# Reshaping a minibinder's interface with a Pseudomonas ArsR family regulator

The starting design is a 91-residue minibinder that lays its second and third helices against its target, an ArsR family transcriptional regulator from Pseudomonas.

Target sequence: MKRNNLLAKEILEMVSTEDNSGGGLYRSEIFGIFTERYAHQGAGLEPAVSYHLHLLETAGFVKVTRTDHDEDNFEMTWAGHDFIEAN

Starting design: NKKKEEEARAEKIRKELLAAFNKLIAAVKALIDNVSEEDLNALIDLFKMLIFRAGSLPSPYASTLKPKFFQTSALLDEMAKKHKAAEAANQ

Predicted starting complex, target first:
Amino acid sequence: MKRNNLLAKEILEMVSTEDNSGGGLYRSEIFGIFTERYAHQGAGLEPAVSYHLHLLETAGFVKVTRTDHDEDNFEMTWAGHDFIEAN
Amino acid sequence: NKKKEEEARAEKIRKELLAAFNKLIAAVKALIDNVSEEDLNALIDLFKMLIFRAGSLPSPYASTLKPKFFQTSALLDEMAKKHKAAEAANQ
Repeated sequence: MKRNNLLAKEILEMVSTEDNSGGGLYRSEIFGIFTERYAHQGAGLEPAVSYHLHLLETAGFVKVTRTDHDEDNFEMTWAGHDFIEAN
Repeated sequence: NKKKEEEARAEKIRKELLAAFNKLIAAVKALIDNVSEEDLNALIDLFKMLIFRAGSLPSPYASTLKPKFFQTSALLDEMAKKHKAAEAANQ
């Protein structure tokens, strides 16, 4: 799957703006937000969103807390904020 | 009027999800020490569906459910660890 810089940035902005409690966003929570925003497109976005969440993790832009029940949590990092502000 | 109707719908969904989270938490607590793999997966899938639905709500309504997300996740994590340990002991 190819990297989409616009999607990666949108996900990162979502993690920043939608985490009002400060405890991060869960993967399925992020899927729900995307589905609401793009309901008229009809395409399943979950594989692309998951791929880009992985890329954002390896870039150091999100912190991932893994669980034994497969619902990972994603938190913004300082570097992630720097990336949004520069781009 | 349209805005009021949308807010009422979001609040109704929020209340339904809160009740569903409370039932899920009770079920996880009841089964936490002795869960089948099938039931564990079903509880995890229900959790994923509930937080997916919560994510579709506007932020003010979704954020009121976050304590339930954290509580449920911690309980499911404990349950999954116990199940994994029980499987290892039977091999």

On binder helix 2, Ile44 and Phe47 rest against target His69, Lys48 pairs with target Asp70, and Ile51, Phe52 and Ser56 follow the target from Tyr26 to Thr35. On helix 3, Lys66, Phe69, Phe70 and Ser73 gather around the target loop carrying Tyr26, while Leu76, Asp77, Ala80 and Lys81 face target Asp68 and His69.

Every structure and binding effect described here is predicted by computation, not measured. Each step mutates the current lead, the best binder so far.

## Step 1: Lys66Ile

What happens when isoleucine replaces this helix 3 lysine? Predicted affinity decreases sharply. Binder Lys66 forms a salt bridge with target Glu29 and a hydrogen bond to the backbone of target Gly24. Isoleucine's hydrocarbon side chain can supply neither, which is the likely cause, although the variant cannot be placed reliably on the target. Lys66 stays.

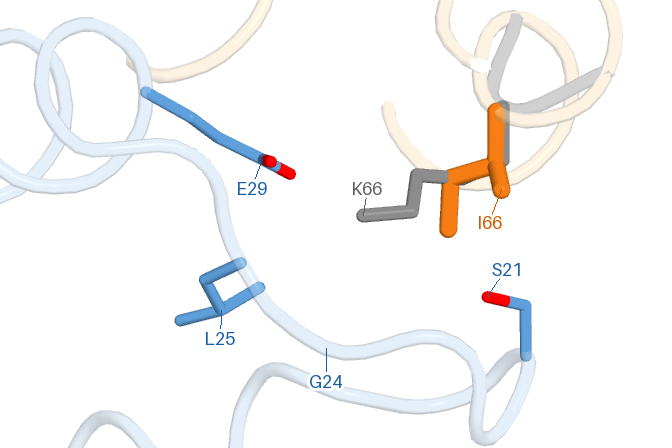
Lys66Ile overlaid on the starting pose near target Gly24 and Glu29, with the old side chain gray, the new one orange and target residues blue. The close-ups each come from a single predicted structure, whose polar contacts are dashed; the text follows the consensus of the predictions, so the two can differ.

## Step 2: Phe52Leu and Asp77Thr

How does the binder fare with a mutation on each contact helix? It is predicted to bind far more weakly, and both are dropped. In the lead, Phe52 covers target Ser28, Phe31, Gly32 and Thr35, while Asp77 hydrogen-bonds to the backbone of target Asp68. Leucine offers less surface and threonine less reach, but no trustworthy arrangement emerges to show whether either matters.

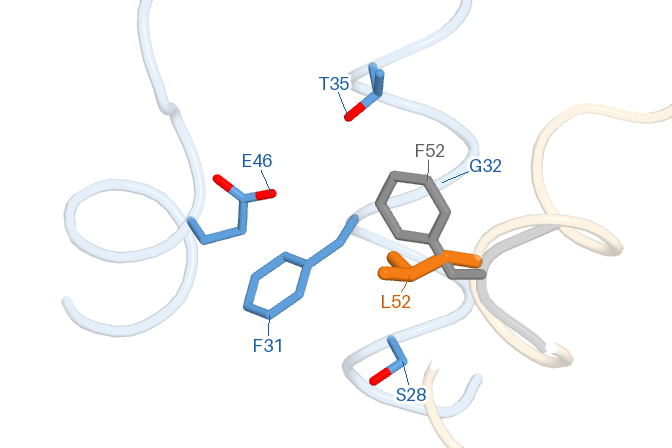
Phe52Leu overlaid on the starting pose, beside target Phe31, Gly32 and Thr35.

## Step 3: Phe69Tyr and Ser73Asp

Does more polarity suit the surface around target Tyr26? The pair is computed to be unfavorable and is set aside. Binder Tyr69 lies against target Tyr26 and Glu29 as phenylalanine does. Binder Asp73 keeps the hydrogen bond to target His69 and adds one to Tyr26, while binder Lys81 loses touch with target Asp68. Burying polar groups may cost more than the added bond repays, but this step cannot separate the mutations.

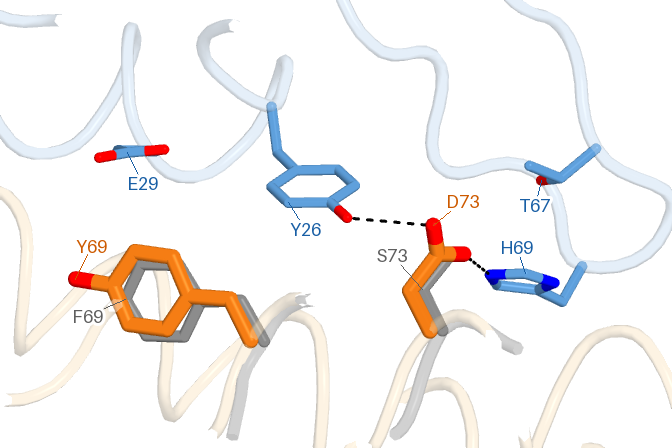
Phe69Tyr and Ser73Asp with target Tyr26, Glu29 and His69.

## Step 4: Phe52Tyr

What does a hydroxyl on this helix 2 ring do? Computed binding stays about the same, so Phe52 remains. The tyrosine still covers target Phe31, Gly32 and Thr35, gaining a hydrogen bond to Thr35 while leaving Ser28. The gain and loss may roughly cancel.

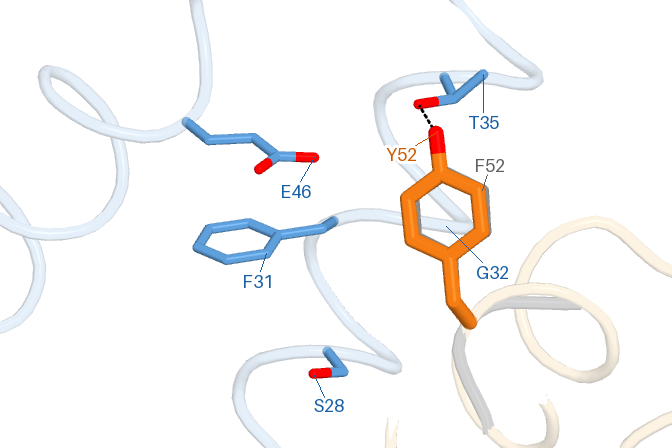
Phe52Tyr with target Ser28, Phe31, Gly32 and Thr35.

## Step 5: Ser73Asn

Can an amide take the place of serine's hydroxyl? The mutation is predicted to impair binding, and serine is kept. Either side chain touches target Tyr26 and hydrogen-bonds to target His69, so the contacts do not explain the difference.

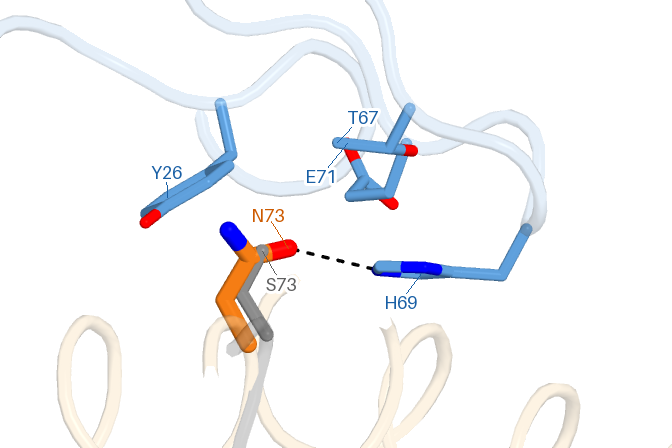
Ser73Asn with target Tyr26, Thr67, His69 and Glu71.

## Step 6: Ile51Val and Lys81Arg

What follows from trimming position 51 and exchanging the basic residue at 81? Predicted affinity increases, and both mutations enter the current lead. Binder Ile51 contacts target Tyr26, Ser28 and Glu71, whereas the smaller valine sits against Ser28 and Glu29. Arg81 makes a salt bridge with target Asp68, which lysine only leans on. Binder Asp77 also gains packing against Asp68 and a hydrogen bond to target His69. The helices may be seated better, though either mutation could be responsible.

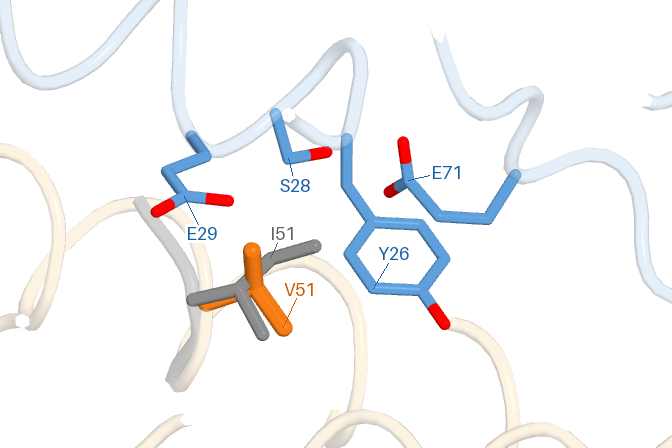
Ile51Val with target Tyr26, Ser28, Glu29 and Glu71.

## Step 7: Ser73Ala

Does the hydroxyl at binder position 73 matter? Without it, computed binding goes down steeply, so Ser73 stays. Alanine still touches target Tyr26 but can hydrogen-bond to target His69 only through its backbone. Binder Asp77 also loses its packing against target Thr67 and Asp68, suggesting that a suitable polar side chain at 73 helps hold this loop against helix 3.

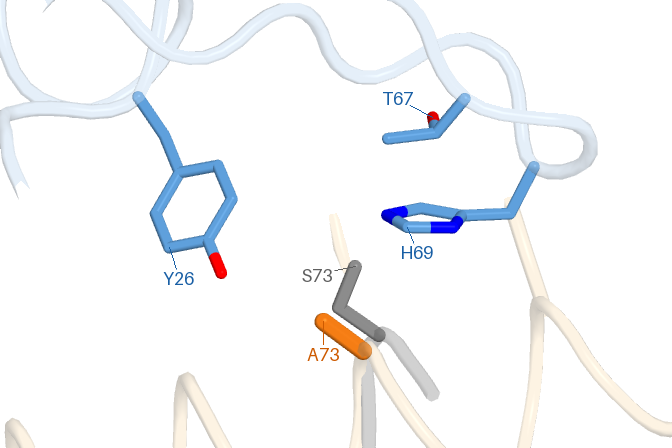
Ser73Ala with target Tyr26, Thr67 and His69.

## Step 8: Asp77Glu

How does a longer acidic side chain do here? The variant is predicted to bind more weakly and is not kept. Glutamate preserves the packing against target Thr67 and Asp68 and the bond to the Asp68 backbone, and it remains near that residue's negative charge. However, it loses aspartate's hydrogen bonding to target His69. The extra methylene probably carries the carboxylate out of position.

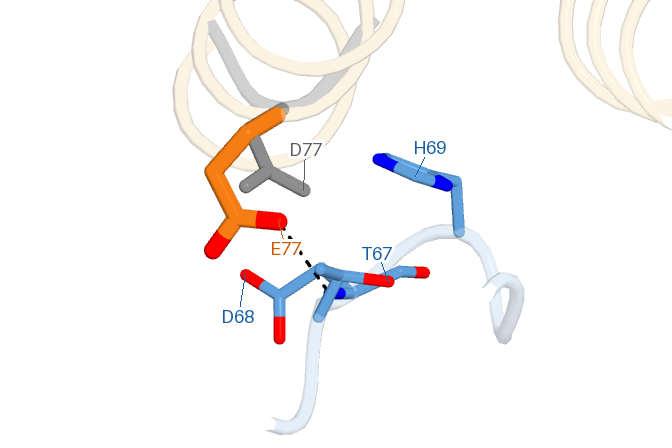
Asp77Glu with target Thr67, Asp68 and His69.

## Step 9: Ala80Val

What does added bulk do toward the end of helix 3? It is computed to be favorable, and Val80 joins the current lead. Both alanine and valine rest against target Asp68, so no new partner appears. Valine's branched side chain may simply cover more of it, since even a charged residue has carbon atoms to pack against.

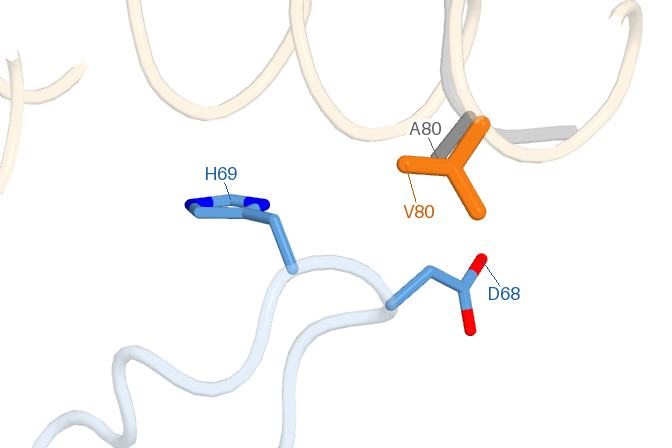
Ala80Val with target Asp68 and His69.

## Step 10: Lys66Asn and Phe69Trp

What comes of a short amide and a larger ring beside target Glu29? Together they are predicted to impair binding severely, leaving the lead unchanged. Asparagine cannot reproduce lysine's salt bridge to Glu29, and tryptophan may crowd the space that binder Phe69 fills beside target Tyr26. Both explanations are inferences, because the modelled complex is too uncertain to inspect.

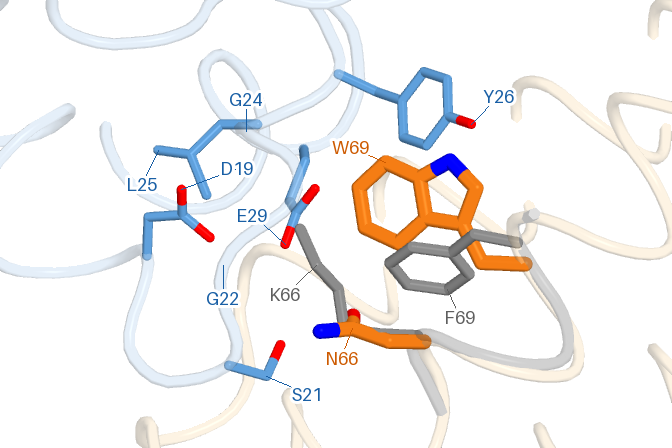
Lys66Asn and Phe69Trp overlaid on the lead's pose, near target Gly24, Tyr26 and Glu29.

## Step 11: Gly55Val and Arg81His

How do a valine on helix 2 and a histidine on helix 3 work together? Predicted affinity decreases greatly, and neither is retained. Binder Gly55 only grazes target Glu29, Gly32 and Ile33. Valine presses against them, but binder Ser56 loses its hydrogen bond to the Gly32 backbone, and binder Lys48 its bond to the backbone of target Asp70. Valine may therefore act as a wedge. His81 also gives up the salt bridge to target Asp68, so the loss cannot be assigned to one mutation.

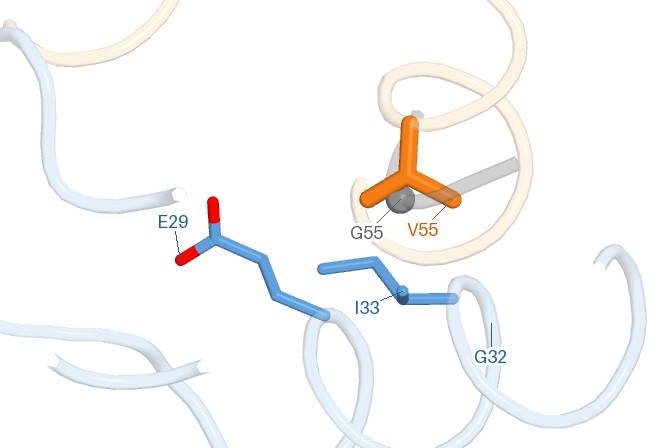
Gly55Val with target Glu29, Gly32 and Ile33.

## Step 12: Phe69Met

Can a flexible side chain replace the ring at binder position 69? Computed binding goes up, and Met69 becomes part of the current lead. Methionine keeps the contacts with target Tyr26 and Glu29, and binder Val51 now reaches Tyr26 too. A slender nonpolar chain may mould itself to this spot and let its neighbour settle closer.

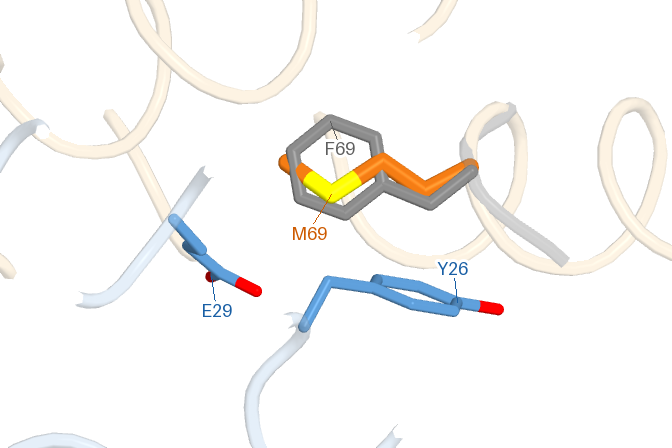
Phe69Met with target Tyr26 and Glu29.

## Step 13: Ser73Asp

What does this aspartate do on its own? Predicted affinity is essentially unchanged, and the lead keeps serine. Binder Asp73 hydrogen-bonds to target Tyr26 as well as His69, but binder Asp77 loses a hydrogen bond to His69 and its packing against target Thr67 and Asp68. This looks like an even trade. It also points toward Phe69Tyr as the liability in step 3, although the surrounding sequence differs.

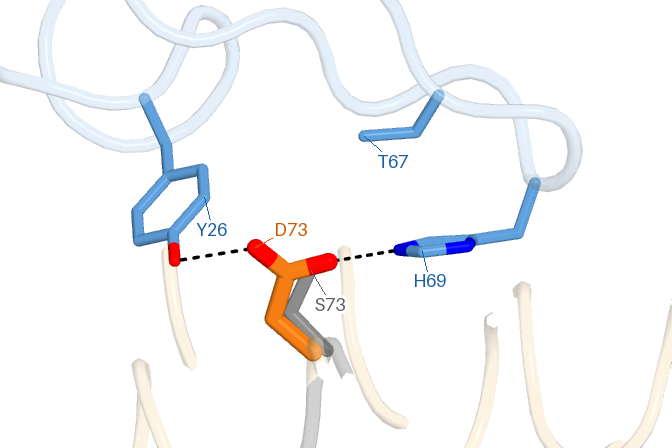
Ser73Asp with target Tyr26, Thr67 and His69.

## Step 14: Arg81Lys

What if position 81 returns to lysine? Computed binding hardly moves, and Arg81 is retained. In this lead the arginine only brushes target Asp68, and lysine does likewise. That hints that Ile51Val supplies the benefit in step 6, although the salt bridge may count in that earlier design.

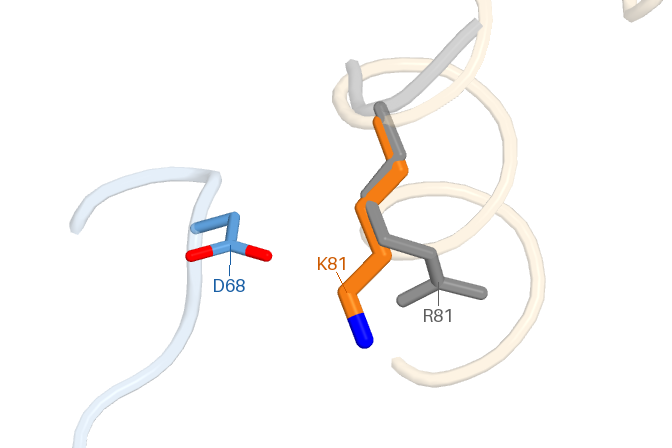
Arg81Lys with target Asp68.

## Step 15: Phe52Arg

Can a charged residue stand in for this aromatic one? The variant is predicted to bind about as tightly as the lead, which keeps Phe52. The ring's packing across target Phe31, Gly32 and Thr35 gives way to contact with Ser28, a hydrogen bond to Thr35 and a salt bridge with Glu46. Polar interactions apparently make up for the lost nonpolar cover.

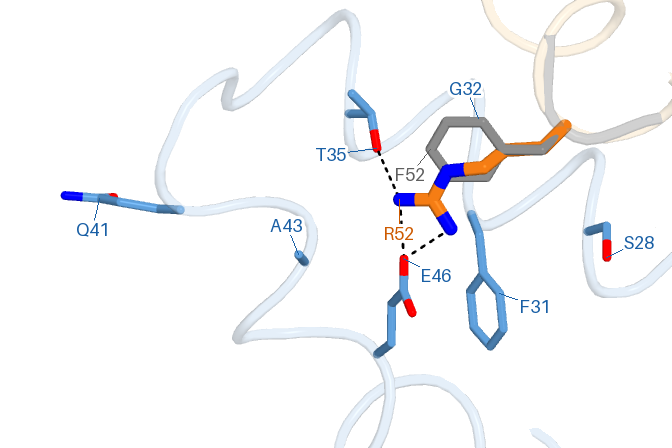
Phe52Arg with target Ser28, Phe31, Thr35 and Glu46.

## Step 16: Met69Tyr

How does tyrosine compare with methionine? It is computed to be strongly unfavorable, so Met69 stays. Tyrosine still meets target Tyr26 and Glu29, and binder Ser73 even gains a hydrogen bond to Tyr26, so the contacts leave the result unexplained. A rigid ring tipped with a hydroxyl may fit poorly here, which would agree with steps 3 and 12.

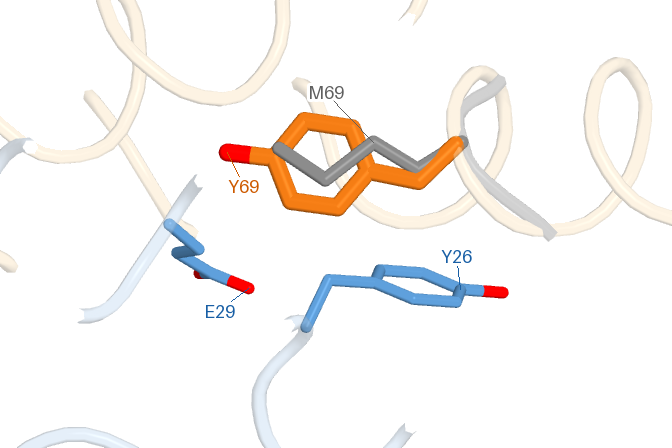
Met69Tyr with target Tyr26 and Glu29.

## Step 17: Met69Lys and Ser73Met

What happens with a positive charge at 69 and a nonpolar chain at 73? The variant is predicted to bind much more weakly and is discarded. Binder Lys69 gains a salt bridge with target Glu29, while Met73 spreads over target Tyr26, His69 and Glu71 without serine's hydrogen bond. Binder Phe47 also leaves His69, and Lys48 loses its bond to the backbone of target Asp70. The new charge pair seemingly cannot offset a disturbed loop, though each mutation's share is unknown.

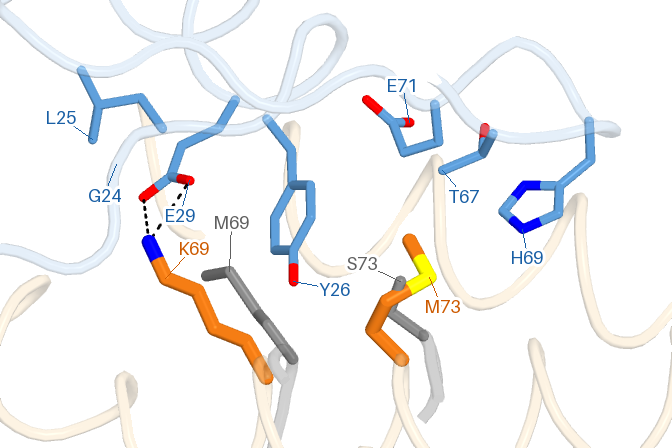
Met69Lys and Ser73Met with target Tyr26, Glu29, His69 and Glu71.

## Step 18: Phe70Leu

Does binder position 70 need a ring? The mutation is computed to be roughly neutral, and Phe70 remains. Leucine loses contact with target Gly23 but stays against target Tyr26, to which binder Ser73 gains a hydrogen bond. Nonpolar cover for Tyr26 may be the main requirement.

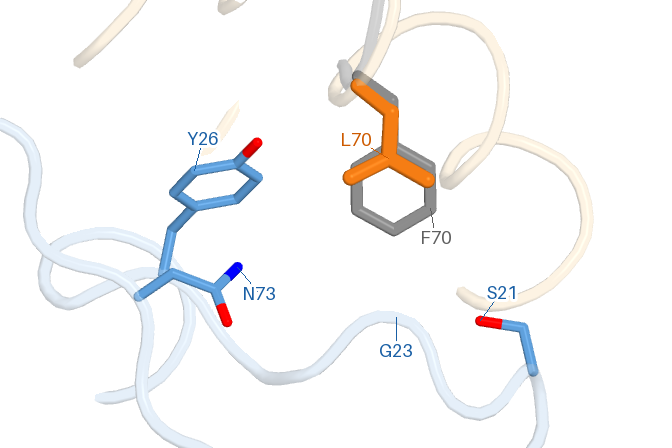
Phe70Leu with target Gly23 and Tyr26.

## Step 19: Lys66Arg and Asp77Thr

What results from enlarging the basic residue at 66 and removing the charge at 77? Computed binding goes down, and neither mutation is adopted. Arginine keeps the salt bridge with target Glu29, but leaves Ser21 and bonds to the target backbone at Glu18 instead of Gly24. Threonine removes the like-charge pairing with target Asp68 and still bonds to His69, yet loses the Asp68 backbone bond and the packing against Thr67 and Asp68. Binder Ser59 also loses its hydrogen bond to target Asn20. Either mutation could account for the decline.

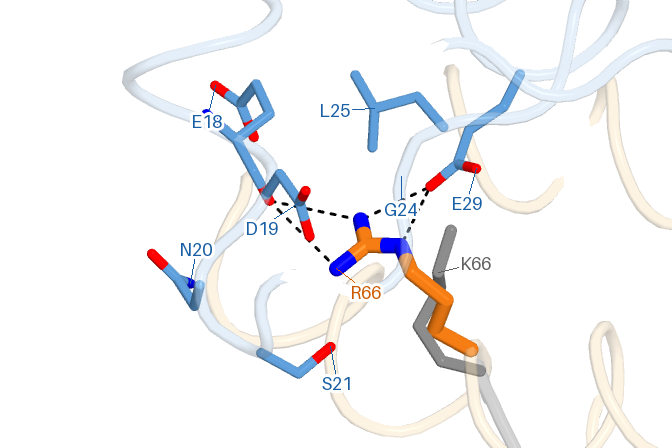
Lys66Arg with target Glu18, Ser21, Gly24 and Glu29.

## The final design

The best design in the series is the lead from step 12, carrying Ile51Val, Phe69Met, Ala80Val and Lys81Arg. It is predicted to bind far more tightly than the start, and its interface is modelled with confidence.

Final sequence: NKKKEEEARAEKIRKELLAAFNKLIAAVKALIDNVSEEDLNALIDLFKMLVFRAGSLPSPYASTLKPKMFQTSALLDEMVRKHKAAEAANQ

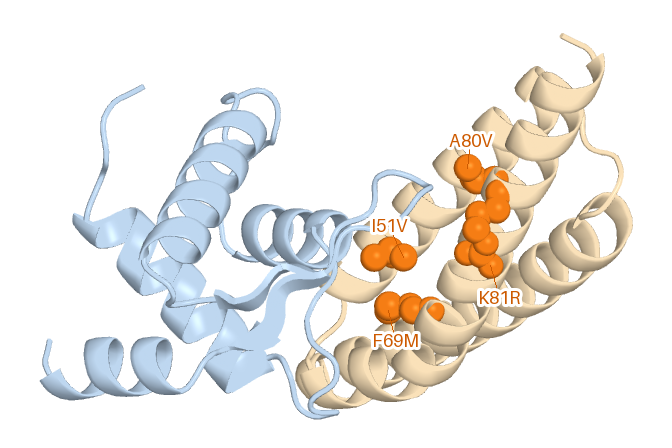
The whole final complex, with the target pale blue, the binder pale orange and side chains that differ from the start as orange spheres.

## What this target wants from a binder

Around target Tyr26 and Glu29, the predictions favor compact or flexible nonpolar side chains: methionine at binder position 69 and probably valine at 51, with phenylalanine or leucine at 70. They favor lysine at 66, where it reaches both target Glu29 and the Gly24 backbone.

Along the target loop from Thr67 to Glu71, they favor short hydrogen-bonding residues, namely serine or aspartate at binder position 73 and aspartate at 77, followed by valine at 80. Binder Ile44, Phe47, Lys48 and Leu76 also line this loop, but their alternatives are untested. There is more freedom at binder position 52, which accepts phenylalanine, tyrosine or arginine, and at 81, where lysine and arginine fare alike.

The predictions argue against isoleucine at 66, tyrosine at 69, alanine or asparagine at 73 and glutamate at 77. Bulk at 55 is also suspect, though it appears only alongside another mutation. Overall, they favor side chains that fit while preserving their neighbours' contacts, since an added hydrogen bond or salt bridge does not by itself ensure higher predicted affinity.